A hydrophobic patch bordered by charged and polar groups poses a double problem: a binder must cover the oily center without stranding the polar rim away from water. The target here, a bacterial four-helix bundle protein, presents such a site, and the binder is a 79-residue helical miniprotein.

Target sequence: MFKFENLKVYQKALVFADIVYRITNSWPKQEIYGLTNQFRRAAISIALNIAEGSSRTNKDFSHFLSLARGSCFECVAILMIAKNQKLITNNQYLDIYGKCLEMSKMLSSLRTKINGN

Starting binder: MSVESIMSHPEEAAEKGKMSPEARRATKEAIELQVRLLLLPPSASEEERRELRRKIREAQRAADEQLDKEAREAAEEAQ

Computed backbone of the complex, before any changes:
Amino acid sequence: MFKFENLKVYQKALVFADIVYRITNSWPKQEIYGLTNQFRRAAISIALNIAEGSSRTNKDFSHFLSLARGSCFECVAILMIAKNQKLITNNQYLDIYGKCLEMSKMLSSLRTKINGN
Amino acid sequence: MSVESIMSHPEEAAEKGKMSPEARRATKEAIELQVRLLLLPPSASEEERRELRRKIREAQRAADEQLDKEAREAAEEAQ
Repeated sequence: MFKFENLKVYQKALVFADIVYRITNSWPKQEIYGLTNQFRRAAISIALNIAEGSSRTNKDFSHFLSLARGSCFECVAILMIAKNQKLITNNQYLDIYGKCLEMSKMLSSLRTKINGN
Repeated sequence: MSVESIMSHPEEAAEKGKMSPEARRATKEAIELQVRLLLLPPSASEEERRELRRKIREAQRAADEQLDKEAREAAEEAQ
């Protein structure tokens, strides 16, 4: 079992990517700006960056965790556009937004731990 | 569809108990630039895209600094 599999933020990122895949299954095949593919890619990048960084030095890991947080911000940007385009309900928006915020805070906590207590 | 209308969300009140005003501002700035990049038309030049990506990286660094500072301060208060 890889070390990163025990990280709570990694586990949440995997669940989040699954939620994004399921929600975007109902989106029009030709939606504005290619949002389905972009959302799915951004969502899975959160988990991939956590996993990639976990095998590296703490300095490199901190950098990959910053990349993971950038993917959270990208997910929020796409989510805001999707809401504006009526692709998601307000309840879906609030739920997914909250999950991005939670992961962003968890990434900050992890970054402070690996940069020194 | 405009960046202004997309960034105008009533959910901001729901965020108040979860993020400081400074963290909300830094995060909002980074997200707004991501929205600008996503809304660029196909006709936009590669130079425009590269410049927006550069601005996004700068805003991301600023958000990282603010969020990590607040996480560190929260950990110190808990001790």

All structures and binding effects below are computed estimates that experiments would have to confirm. Each step changes the parent sequence, meaning the best design so far.

Do L39M in helix 2 and D68W in helix 3 together hurt or help binding?

Result: They are predicted to hurt greatly. In the parent, L39 touches target I81, while D68 forms salt bridges with target R69 and R111 and a hydrogen bond with S108. The variant has no reliable pose. Tryptophan may be too bulky for that polar spot, but the two substitutions cannot be separated.

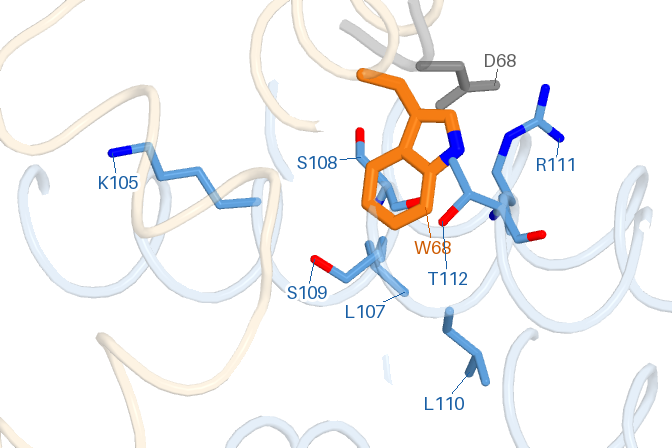
D68W overlaid on the parent's pose near target S108, R111 and T112, with the old side chain gray, the new one orange and target residues blue. Throughout, dashed lines are the polar contacts of just the one model drawn; the text counts only contacts that most of the models share.

In which direction do L67E and D68A, both in helix 3, shift affinity?

Result: Sharply downward, by prediction. E67 turns a packing contact with target R69 into a salt bridge, but A68 keeps none of the aspartate's contacts. The new ion pair apparently cannot offset what the double substitution removes.

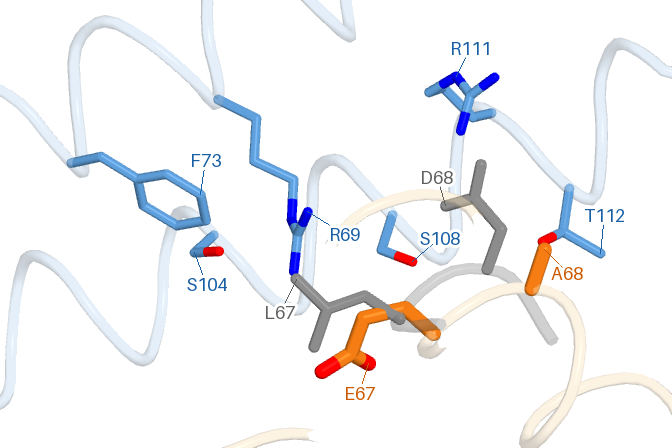
L67E and D68A near target R69, S108 and R111.

Is M1Y, at the binder's N-terminus, a favorable change?

Result: No, it is computed to be unfavorable. M1 lies against target Y33, I81, N84 and Q85. Tyrosine adds a hydrogen bond to Q85 but loses Y33 and I81, so flexible methionine seems to fit this hydrophobic corner better.

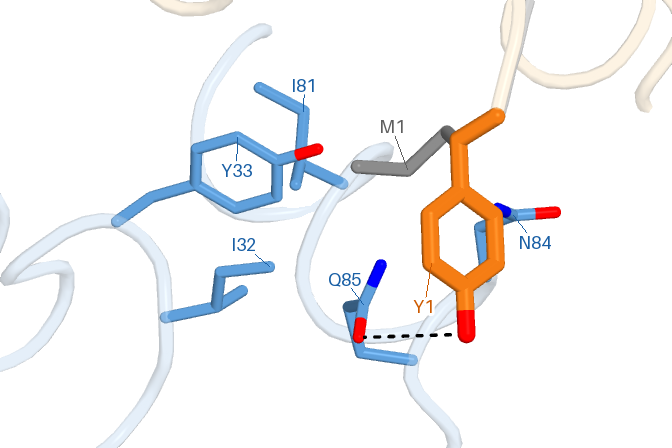
M1Y near target Y33, I81, N84 and Q85.

Is the D68N variant an improvement on the parent?

Result: Yes, a predicted improvement. Asparagine gives up both salt bridges, yet hydrogen-bonds to target R69 and S108 and still rests against R111. A neutral amide of similar size may serve these partners while costing less to strip of water. D68N joins the parent sequence.

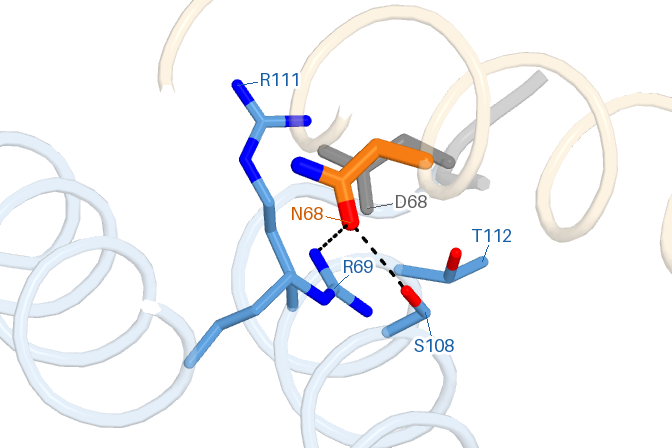
D68N near target R69, S108 and R111.

Does L38A, in helix 2, hurt or help?

Result: It hurts predicted binding badly. The binder's L38 nestles against target A77, I78 and I81, none of which alanine holds. The pose shifts, and binder M1, I6 and M7 each lose a contact, suggesting that this leucine seats the surrounding interface.

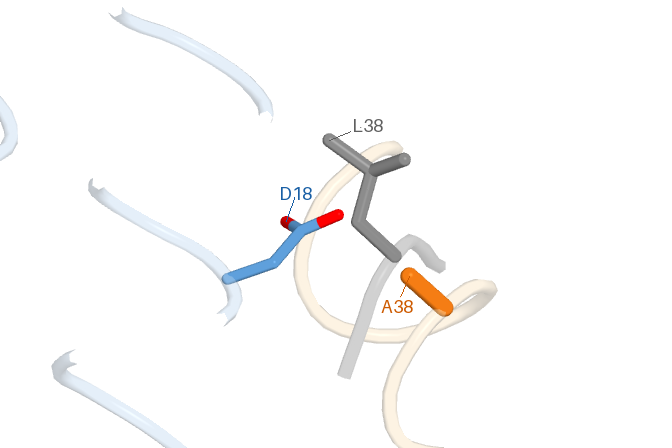
L38A, with the old binder overlaid on the new pose, near target D18.

Which way do I31M and L38W, both in helix 2, move affinity?

Result: Expected affinity falls steeply, and no dependable pose emerges. In the parent, I31 meets target F73, V76, A77 and M80, beside the patch that L38 covers. Both replacements are hydrophobic, so shape probably matters too, though neither can be blamed individually.

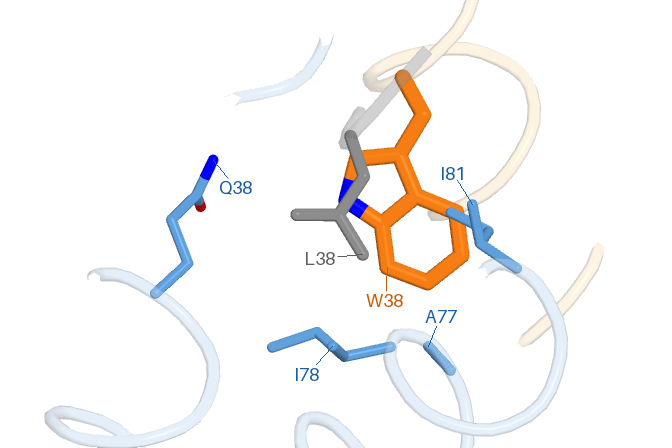
L38W overlaid on the parent's pose near target A77, I78 and I81.

Are M1H and N68Y, toward opposite ends of the binder, favorable together?

Result: No, the prediction is strongly unfavorable. Rings replace both the methionine beside target Y33 and I81 and the amide bonded to target R69 and S108. The model cannot place this variant with confidence, and either substitution could be responsible.

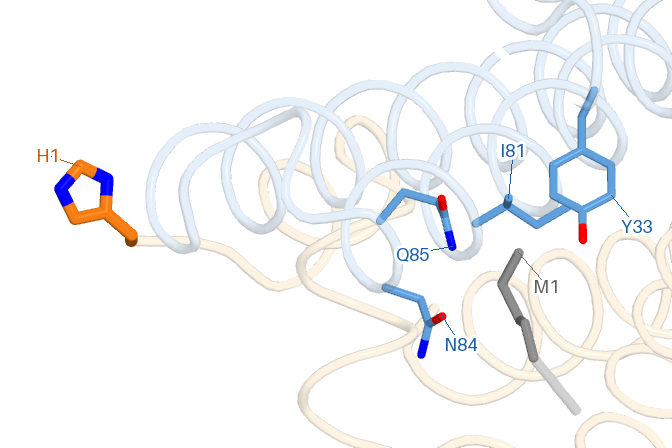
M1H overlaid on the parent's pose near target Y33, I81, N84 and Q85.

Does E11Y in helix 1, combined with N68E, improve on the parent?

Result: No, it is modelled as a large step backward. Y11 trades a salt bridge with target K83 for packing on M80 and Y97. E68 restores salt bridges to target R69 and R111 but lacks the hydrogen bond to S108, and binder L67 loses touch with R69. These mixed changes do not clearly explain so large a drop.

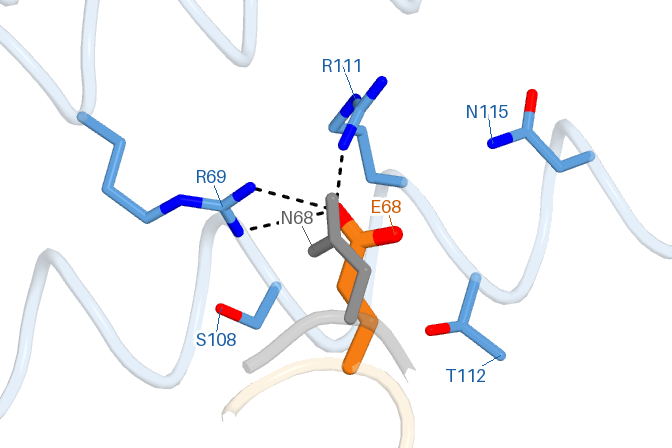
N68E near target R69, S108 and R111.

Does Q60E, in helix 3, hurt or help?

Result: Neither, as far as the prediction shows. Glutamate lies against target F73 as glutamine does and also reaches G70. Their similar shape seems to count for more than charge. The parent is retained.

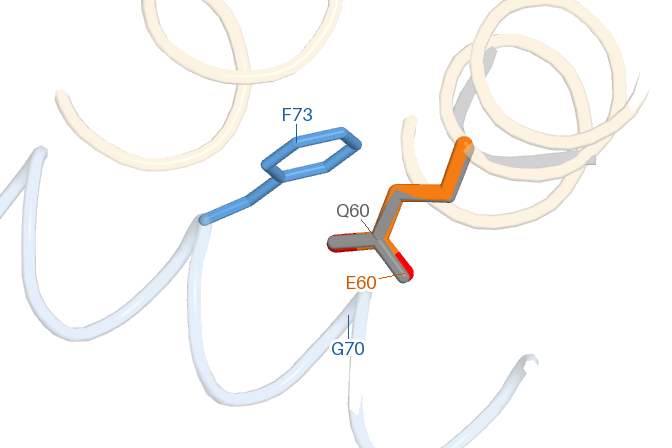
Q60E near target G70 and F73.

In which direction does A13G, in helix 1, shift affinity?

Result: In neither direction; predicted affinity is about the same. Neither residue makes a lasting contact with the target in this parent, which may explain the tolerance. Alanine stays.

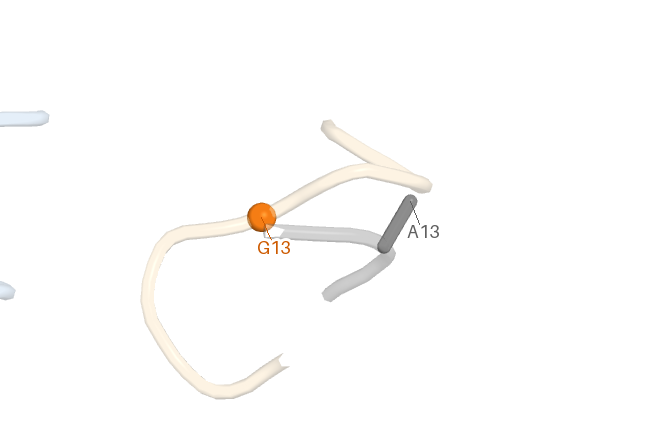
A13G, with the old binder overlaid on the new pose and no target residue close enough to draw.

Is E15D, also in helix 1, a favorable change?

Result: It is computed to be neutral. The shorter aspartate keeps the packing on target Y97 and adds a hydrogen bond to it. A bond at the rim may gain little over one to water, and the substitution is not kept.

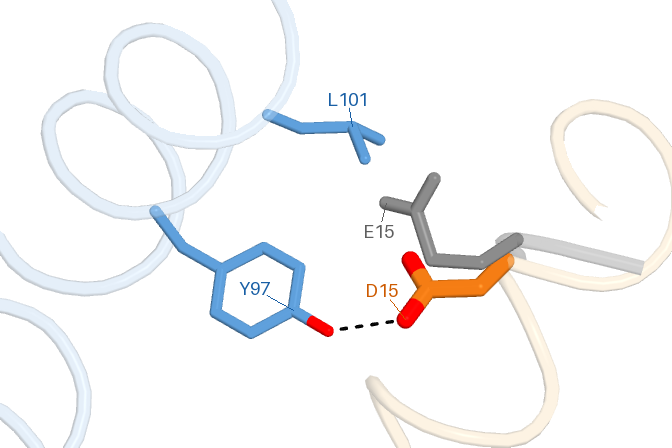
E15D near target Y97 and L101.

Is the Q60F variant an improvement on the parent?

Result: No, it is predicted to be far worse. Glutamine's contact with target F73 might seem to invite aromatic stacking, but the variant finds no convincing pose. Since glutamate is tolerated, the rigid, bulky ring is the likely problem.

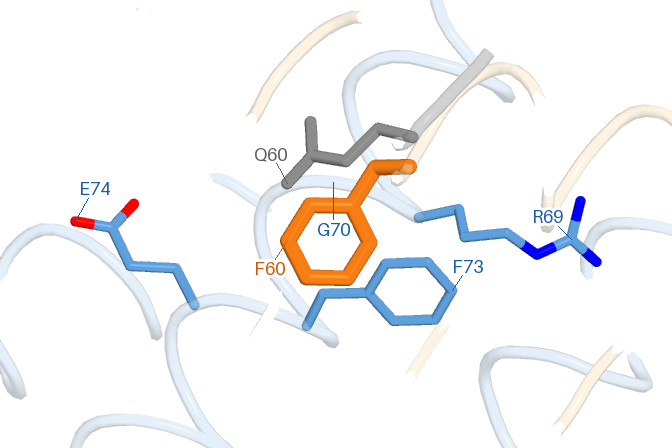
Q60F overlaid on the parent's pose near target G70, F73 and E74.

Does P10F in helix 1, together with Q60E, hurt or help?

Result: The pair helps predicted binding. P10 has no stable target contact, whereas F10 packs on target M80, and E60 stays against F73. Binder H9 gains hydrogen bonds to target N84 and Y93, while binder V35 and L39 leave target I81. Because Q60E alone is neutral, P10F probably supplies the gain, perhaps by covering M80 and reseating helix 1. Both substitutions enter the parent sequence.

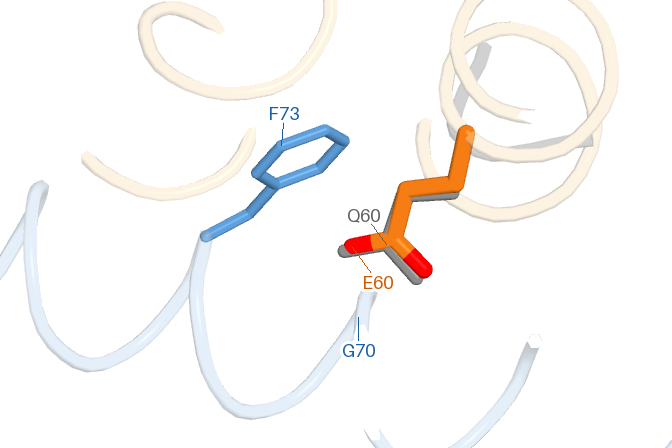
Q60E near target G70 and F73.

Which way does D64G, in helix 3, move affinity?

Result: Far downward, in the model. D64 hydrogen-bonds to target S66 and forms salt bridges with R69 and R111. Glycine can do neither and may also loosen the helix, and no trustworthy pose remains.

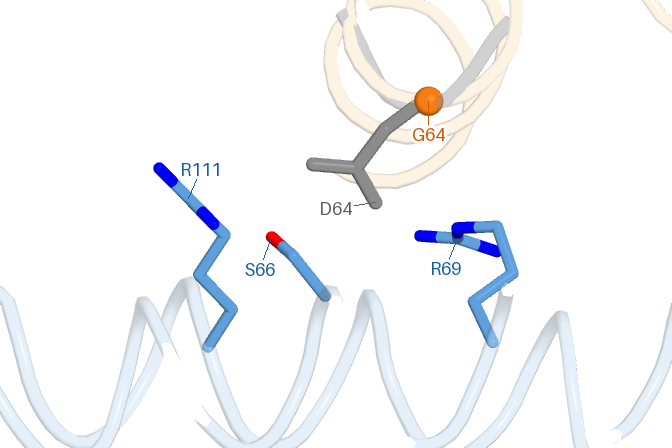
D64G overlaid on the parent's pose near target S66, R69 and R111.

Is I31E, in helix 2, a favorable change?

Result: No, it is expected to be highly unfavorable, with the binder's placement uncertain. Isoleucine sits among target F73, V76, A77 and M80. A carboxylate there would presumably lose its water without finding a positive partner.

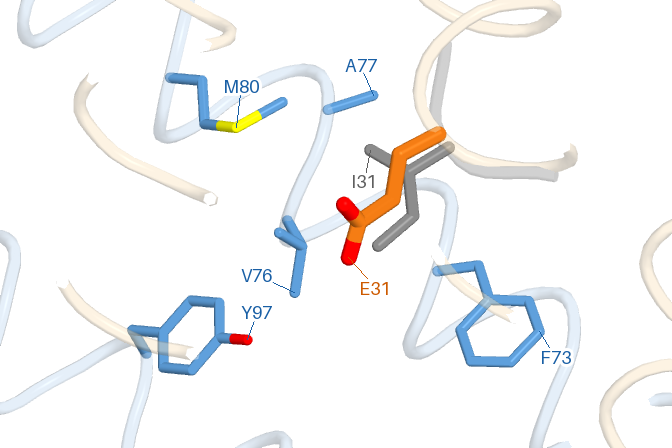
I31E overlaid on the parent's pose near target F73, V76, A77 and M80.

Does the N68I variant improve on the parent?

Result: No, it is a major predicted setback, without a credible pose. Isoleucine cannot replace asparagine's hydrogen bonds to target R69 and S108. This single substitution suggests that the benefit of D68N requires a compact polar group as well as the loss of charge.

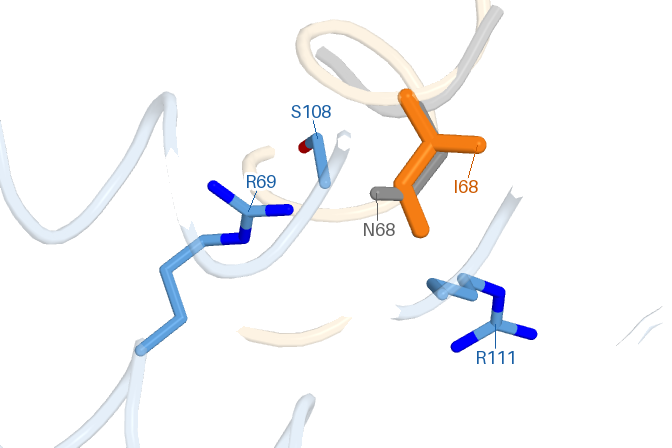
N68I overlaid on the parent's pose near target R69, S108 and R111.

The best design carries P10F, Q60E and D68N. It is predicted to bind better than the start, through a confidently modelled interface.

Final binder: MSVESIMSHFEEAAEKGKMSPEARRATKEAIELQVRLLLLPPSASEEERRELRRKIREAERAADEQLNKEAREAAEEAQ

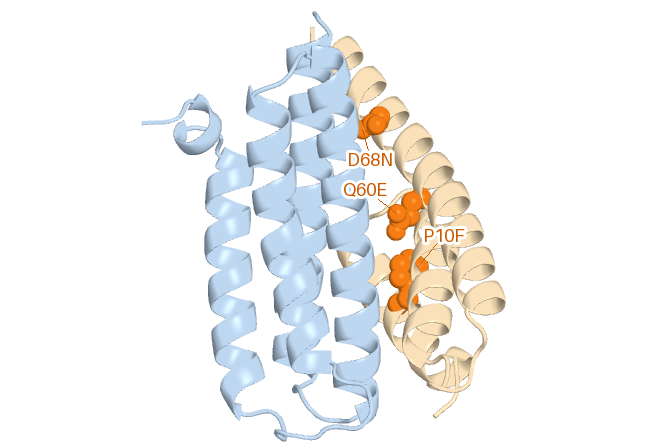
The final complex, with the target pale blue, the binder pale orange and the side chains that differ from the start as orange spheres.

For this target, the predictions favor close-fitting hydrophobic side chains at the center: binder I31 and L38 over the target surface from F73 to I81, M1 beside target Y33 and I81, and probably F10 on target M80. At the basic rim, they favor an aspartate at binder position 64 to pair with target R69 and R111, and an asparagine at 68 to hydrogen-bond with target R69 and S108. Binder positions 13 and 15 tolerate the small changes tried, and 60 accepts glutamine or glutamate.

The predictions argue against a charge at binder position 31, truncation at 38 or 64, an aromatic ring at 1 or 60, and a hydrophobic side chain at 68. An extra salt bridge or hydrogen bond does not by itself make a design better here.